The target is GID complex subunit 8 from Schizosaccharomyces, or possibly one domain of it. Its site spans several helices and an adjoining loop, and the binder is a helical protein of 80 residues.

Target sequence: MVGTSSLDISMSGSSSSDAEQWEKQTKSVHIDNSDVNSLILDYLVIQGDEEAAKTFAEEAQITDYYIPPYVKERLEICELIKSGSINSAICKLNELEPEILDTNSELLFELLRLRLLELIREVVEEKDTSDLAVERCLNFAHENLAPLAPSNQKFLNSLELTMSLLCFPPSSYSPALKNVLNYSQRERVANLANVSILKSQGLSNESRLLSLVNFERWCEKEAQRNSIEVQKFVPKASIK

Starting binder: MSKFSKELIVEGLEFMYEELGGDGELSEEDVDVERLIHILEILEGEEDAEEFFNADYEDPEEFAIAFQRSLFDALLSESE

Modelled complex:
Amino acid sequence: MVGTSSLDISMSGSSSSDAEQWEKQTKSVHIDNSDVNSLILDYLVIQGDEEAAKTFAEEAQITDYYIPPYVKERLEICELIKSGSINSAICKLNELEPEILDTNSELLFELLRLRLLELIREVVEEKDTSDLAVERCLNFAHENLAPLAPSNQKFLNSLELTMSLLCFPPSSYSPALKNVLNYSQRERVANLANVSILKSQGLSNESRLLSLVNFERWCEKEAQRNSIEVQKFVPKASIK
Amino acid sequence: MSKFSKELIVEGLEFMYEELGGDGELSEEDVDVERLIHILEILEGEEDAEEFFNADYEDPEEFAIAFQRSLFDALLSESE
């Protein structure tokens, strides 16, 4: 029967032999429950579910963990962003840690862009038909967003795309323009704020569990690109 | 006086639309020319906006380039 030739096993049905080798190797991997429990606790802490994290740690007998300070304030800021109360979120961010917005121009730009989007909705959704509604959009963009854009091409492109909403009829918006108006942008920016606060407290900006899932998806994609047969794995999304 | 037509504006906006990754065509009836004029008046001032819309343009691409330049250069200009 066939041995390996240049890392390929030659046999009748060599791709079948590769699949059998892969399955054998994956079945030999041992994953401790303590490792799984550590990943779950890490996720709960980063998500800010303080009571769940404490309860889980007791049940899993994990004593070496850290819950960052100001969890309530962090969650409140995120909820303000998700609800569209951007000025209040900025105020509370500055009360919590002024250096976050001073050093994180991406977060500041994205928060101000969400504020601009609310002004643009007043115009394009005909909630305010006055001449002043358009003027408020332009003045806000010029005074608050434009100063940040020249130093960063990503900000410039984002500002141009956002302002284009005023130039085109809503009935003709491309998918890209419709995506700019999508309320999912609030969730994205709230997650950016959450990460920025955790980073200022010396914590990882993404849970190890989510990092592992993203890495596994990258590995599957890369194996497919190199014509390596692997058993497809779809992680169960029971933790968010 | 009547150098400036809605058709030219619509074709110019279509160049911008394609540059932004858009596909398809703009409805001429839905284009708000008065809003476009008002935008430039706010950003450039009434005199400069009037000069823009009264200029001679050879084709819609020239209009699109001029409009995009006026709009975003003025928006990005430093405050005085």

Every structure here is computed, and each change's effect is inferred from the modelled interface rather than measured. Residues numbered above 100 are the target's, and the rest are the binder's. The starting design is the current lead until a variant beats it.

We begin with Arg35Lys, in the binder's second helix, where arginine hydrogen-bonds to the backbone of Leu166. Can this variant out-bind the current lead? No, it is predicted to fall short. Lysine keeps the bond, but nearby His38 loses contact with Val134, so arginine's broader tip may help organise this corner.

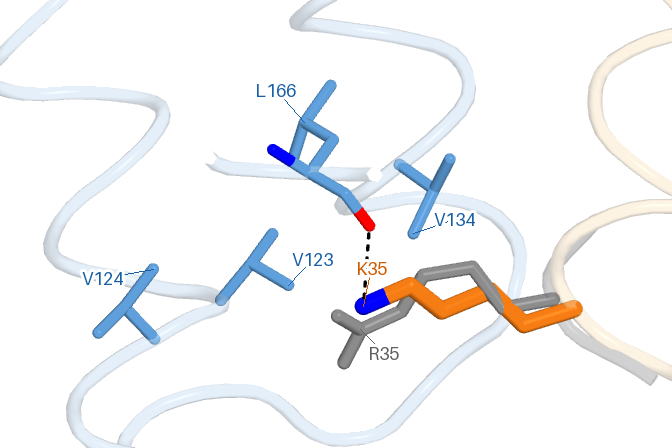
Arg35Lys near target Val134 and Leu166, with the old side chain grey, the new one orange and target residues blue. These views use one predicted model apiece and draw its polar contacts as dashes; only those that persist from model to model count as bonds in the text.

The next round combines Ile42Asn, Phe67Leu and Ser79Tyr. Ile42 rests against Glu135 and Leu138, while Phe67 grazes Cys167 and Ser79 grazes His142. Do they give the target a stronger partner? No, a far weaker one is predicted, with no reliable placement of the binder. Putting polar asparagine against Leu138 is a plausible cause, but no change is tested alone.

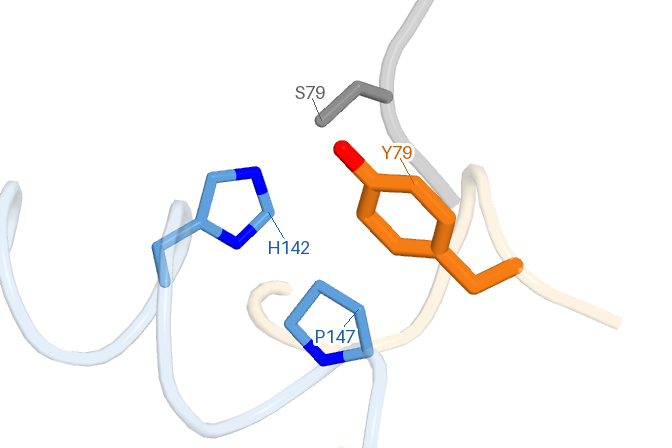
Ser79Tyr near target His142 and Pro147, with the variant laid onto the earlier design's pose.

Leu36, in the second helix, lies against Cys167. Does the Leu36Met variant hold on more tightly? Seemingly not; its predicted grip loosens. Methionine still reaches Cys167, so the contacts leave this unexplained, though branched leucine may fit more snugly.

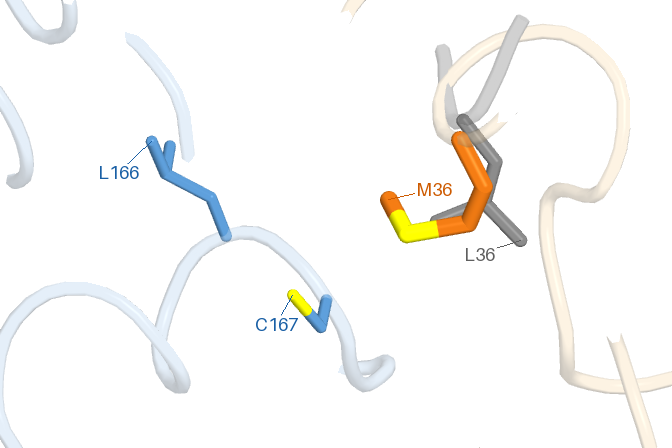
Leu36Met beside target Leu166 and Cys167.

Gly22, in the loop after the first helix, only brushes Ser174. Does Gly22Gln favour binding or disfavour it? Neither, the prediction suggests. Glutamine contacts and hydrogen-bonds to Ser174, but such a bond may merely replace one with water.

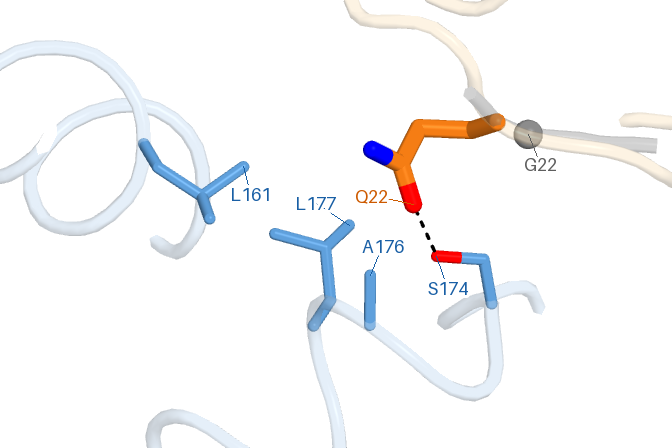
Gly22Gln near target Ser174, Ala176 and Leu177.

Further along that loop, Glu25 grazes Ser172. Can Glu25Asn out-bind the current lead? No, a tie is predicted. Asparagine stays just as peripheral, so the charge here probably matters little.

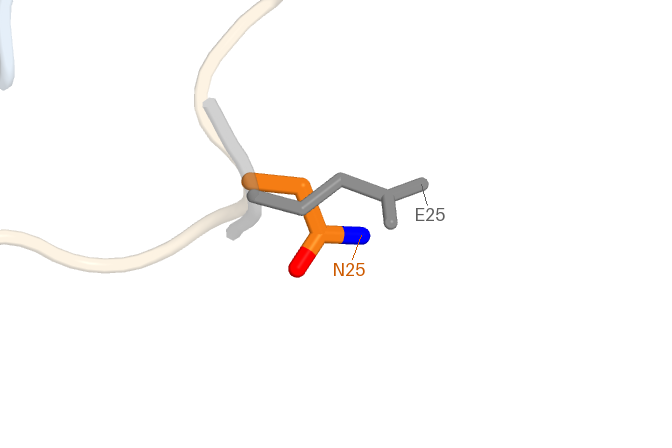
Glu25Asn, with no target residue close enough to be drawn.

In the first helix, Tyr17 lies against Phe168 and Ser174 and hydrogen-bonds to the backbones of Ser172 and Ser174. Does Tyr17His make a stronger partner? Yes, a stronger one is predicted. Histidine keeps Phe168 and the Ser172 bond but releases Ser174, which gains a backbone hydrogen bond with Leu20. Perhaps the smaller ring lets the helix settle against the target's loop. This variant becomes the current lead.

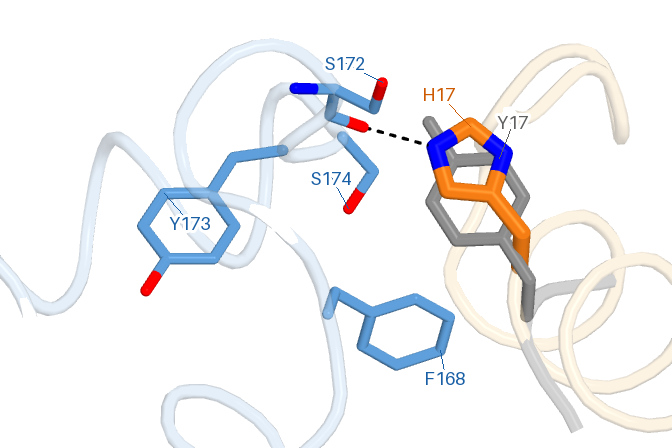
Tyr17His beside target Phe168, Ser172, Tyr173 and Ser174.

Ile39, in the second helix, meets Leu138. Does Ile39Val hold the target more tightly? Seemingly not; the modelled grip loosens greatly. Valine still touches Leu138, but being one carbon smaller, it may leave a gap in the hydrophobic packing.

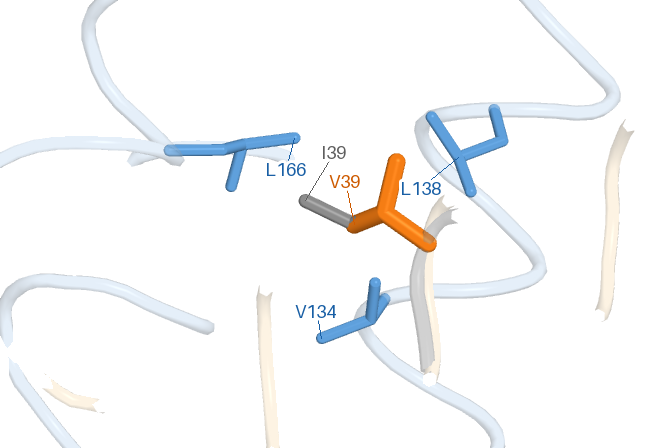
Ile39Val among target Val134, Leu138 and Leu166.

Leu26 reaches from the binder's loop to Phe168. Does Leu26Ser favour binding or disfavour it? The prediction strongly disfavours it, and no dependable bound arrangement emerges. Small, polar serine presumably cannot cover the aromatic ring as leucine does.

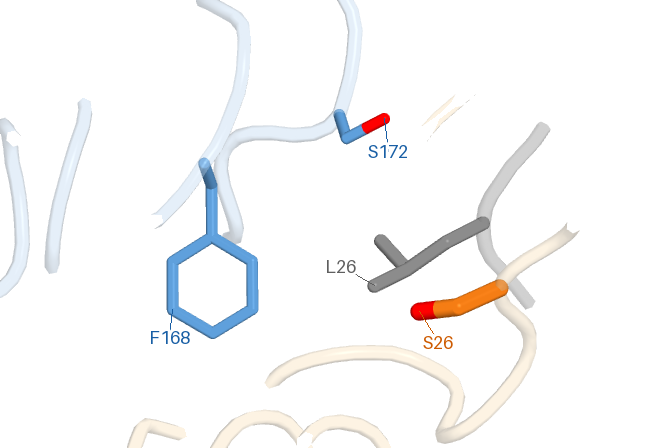
Leu26Ser near target Phe168 and Ser172.

Leu13 meets that same ring from the first helix. Can Leu13Phe out-bind the current lead? No, it is predicted to fall far short. Phenylalanine keeps Phe168, and both it and Met16 now reach Cys167, but Asp30 loses its hydrogen bond to Ser171. The rigid ring may crowd its neighbours.

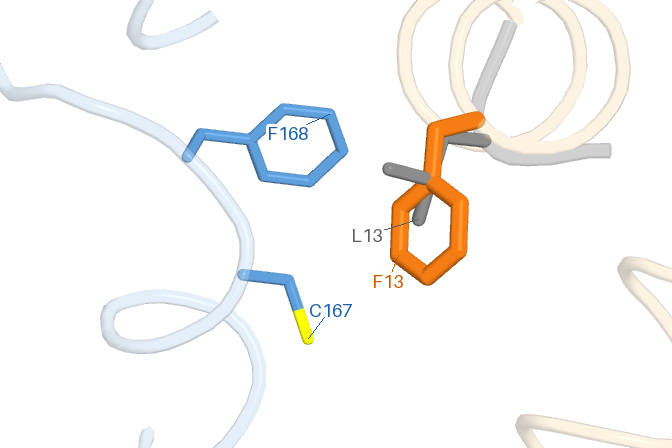
Leu13Phe beside target Cys167 and Phe168.

Now take Leu13Met, Leu36Gln and Phe72Trp together. The leucines touch Phe168 and Cys167 respectively, and Phe72, in the fourth helix, touches Glu160 and Met163. Is this a stronger partner? No, a much weaker one is predicted. All keep those contacts, and Gln36 adds a hydrogen bond to Cys167's backbone, but Phe67 leaves Cys167 and Leu75 shifts from Met163 towards Ala141 and Leu159. Glutamine's polarity or tryptophan's bulk could be responsible.

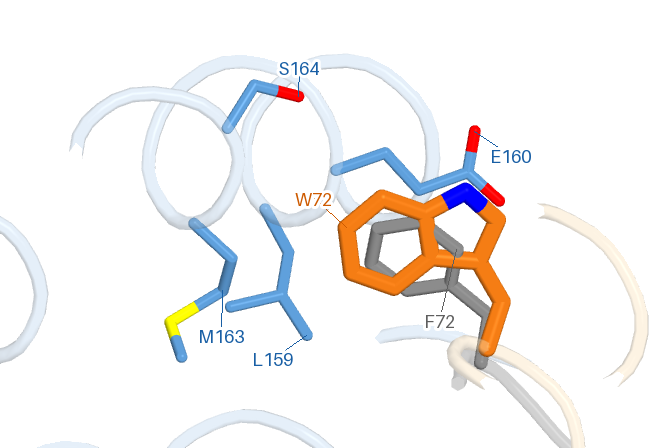
Phe72Trp near target Leu159, Glu160, Met163 and Ser164.

Return to Leu13, resting on Phe168. Does Leu13Gln tighten the hold? Seemingly not; the predicted grip is far looser. Glutamine hydrogen-bonds to Cys167's backbone but abandons Phe168, and the Asp30–Ser171 bond and Phe67–Cys167 contact vanish. Even with a new Gln68–Glu160 bond, polar contacts seem a poor exchange for hydrophobic cover.

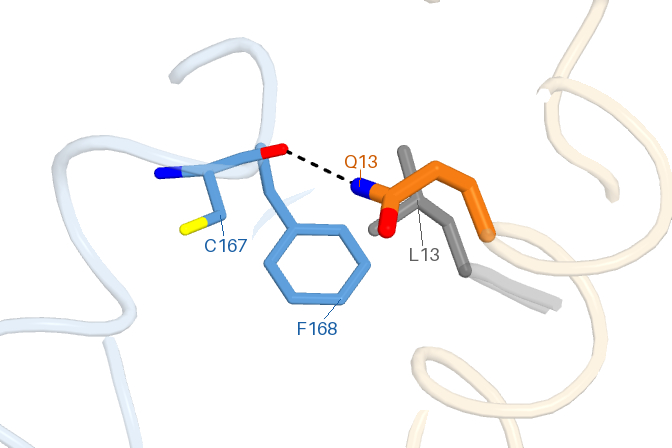
Leu13Gln beside target Cys167 and Phe168.

What about Leu36Glu, replacing the leucine against Cys167: does it favour binding or disfavour it? It heavily disfavours predicted binding. Glutamate still touches Cys167, but Phe67 loses that residue, Phe72 loses Met163, and the Leu20–Ser174 bond disappears. Burying a charge here is probably costly.

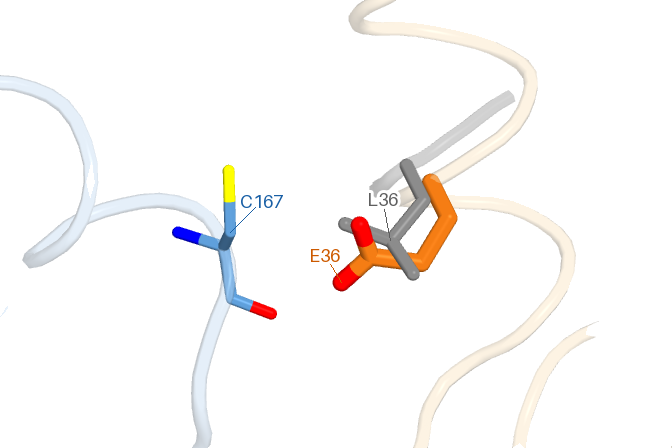
Leu36Glu beside target Cys167.

Leu76, in the fourth helix, sits against Ala146 and Leu156. Can Leu76Phe out-bind the current lead? No, the prediction puts it behind. The ring also reaches Ala149, Pro150 and Leu159, yet Leu75 loses Met163, suggesting that extra bulk nudges the helix aside.

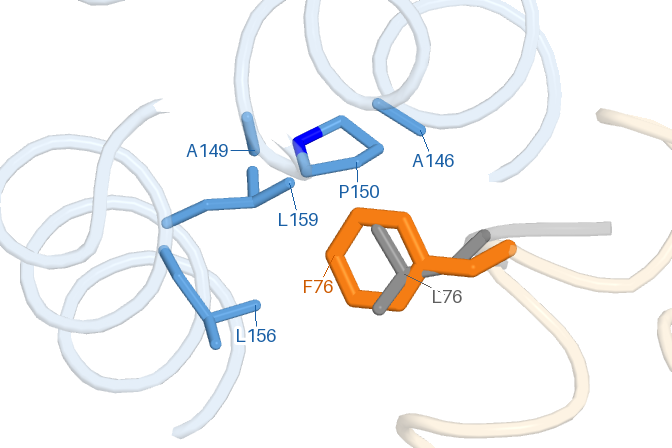
Leu76Phe among target Ala146, Ala149, Pro150, Leu156 and Leu159.

This round joins Leu13Met, Met16Tyr and Pro60Gly. Leu13 and Met16 both contact Phe168, while Pro60, in the fourth helix, has no lasting target contact. Does the target get a stronger partner? Yes, according to the prediction. Met13 and Tyr16 each touch both Cys167 and Phe168, and Tyr16 also contacts and hydrogen-bonds to Ser164. Leu20 reaches Ser164 too, Asp30 trades Pro169 and Ser171 for Ser172, and Gly60 stays off the interface. Tyrosine's pairing of ring and hydroxyl may suit this spot, but the credit belongs to the set. All three changes pass into the current lead.

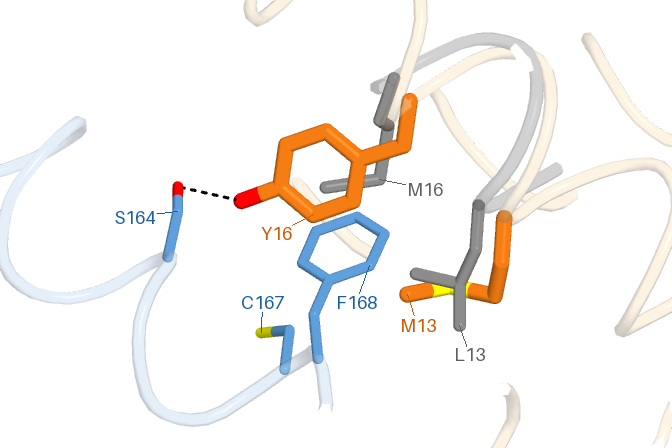
Met16Tyr and Leu13Met beside target Ser164, Cys167 and Phe168.

Consider Gly22Leu, Arg35Ile and Ser79Asn. Gly22 brushes Ser174, Arg35 touches Val134 and bonds to Leu166's backbone, and Ser79, in the binder's tail, now rests on His142. Does this variant hold more tightly? Seemingly not; its computed grip weakens sharply. Leu22 reaches Leu177, but Ile35 and Asn79 only skim Leu166 and His142. Met13 and Tyr16 lose Cys167, and Tyr16 its Ser164 bond. Isoleucine cannot replace arginine's hydrogen bond, which may be part of the cost.

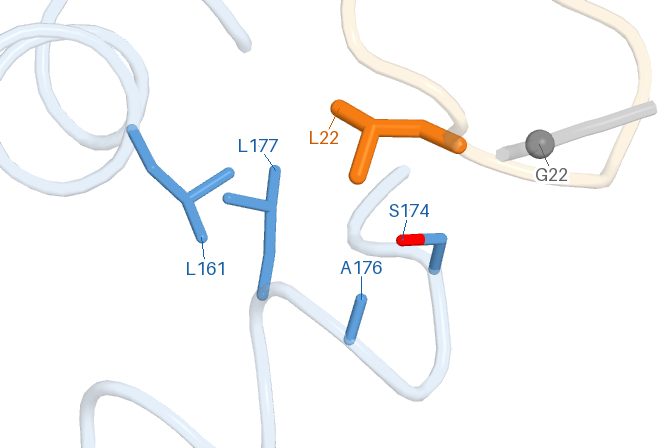
Gly22Leu near target Leu161, Ser174, Ala176 and Leu177.

Phe67, in the fourth helix, now lies against Cys167. Does Phe67Tyr favour binding or disfavour it? Neither, it seems from the model. Tyrosine only grazes Cys167 and Leu20 loses Ser164, so the hydroxyl appears tolerated without adding anything.

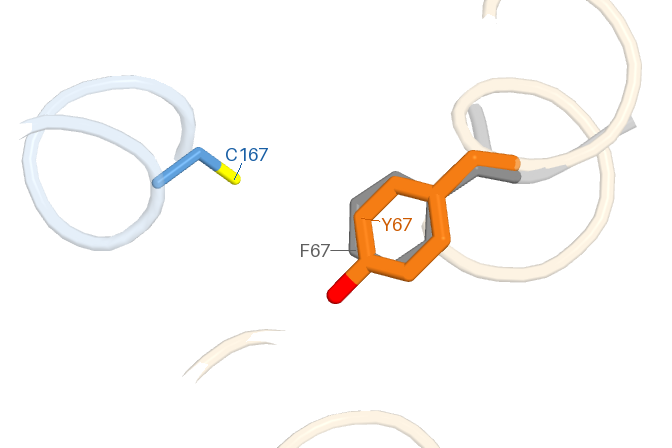
Phe67Tyr beside target Cys167.

Take Tyr16Arg, Leu36Ser and Leu43Ile. Tyr16 bonds to Ser164 and covers Cys167 and Phe168, Leu36 meets Cys167, and Leu43, in the second helix, meets Leu138. Can this variant out-bind the current lead? No, it is predicted to fall short. Arg16 keeps Phe168 and the Ser164 bond and forms a salt bridge with Glu160. However, Ser36 and Ile43 scarcely reach their partners, Ile39 loses Leu138, and Leu20 loses Ser164 and Phe168. The lost packing may outweigh the salt bridge, though arginine's own effect is unresolved.

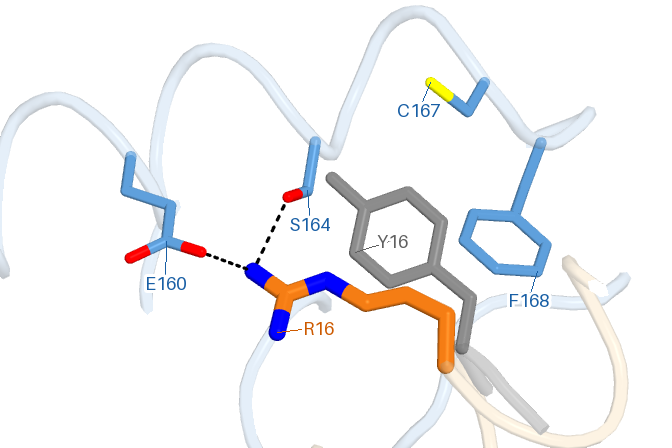
Tyr16Arg near target Glu160, Ser164, Cys167 and Phe168.

The best design overall carries Leu13Met, Met16Tyr, Tyr17His and Pro60Gly. Its interface is confidently modelled, and its predicted binding is far better than the starting design's.

Final binder: MSKFSKELIVEGMEFYHEELGGDGELSEEDVDVERLIHILEILEGEEDAEEFFNADYEDGEEFAIAFQRSLFDALLSESE

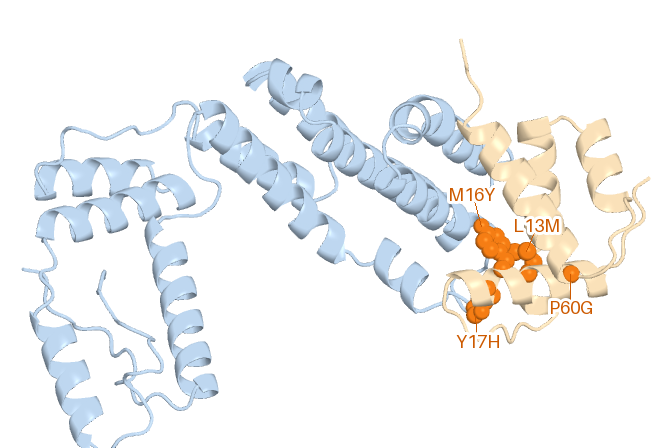
The final complex, with the target pale blue, the binder pale orange and the side chains that differ from the start as orange spheres.

So what does this target want? The predictions favour close hydrophobic cover of its Cys167 and Phe168, with leucine at binder positions 26 and 36 and a nonpolar, non-aromatic side chain at 13. They favour histidine over tyrosine at 17, and Met13 and Tyr16 as tested together with Gly60.

Around target Leu138, they favour full-sized aliphatic side chains, most clearly Ile39, flanked by Ile42 and Leu43, with arginine at 35 bonding to the Leu166 backbone. In the best model, binder Phe72, Leu75 and Leu76 cover the patch formed by His142, Leu156 and Met163. Positions 22, 25 and 67 tolerate the single changes tried, without gain.

The predictions argue against shrinking 26 or 39, placing polar or charged groups at 13 or 36, and putting phenylalanine at 13 or 76. An added contact or hydrogen bond seems to offer little when the surrounding packing is disturbed.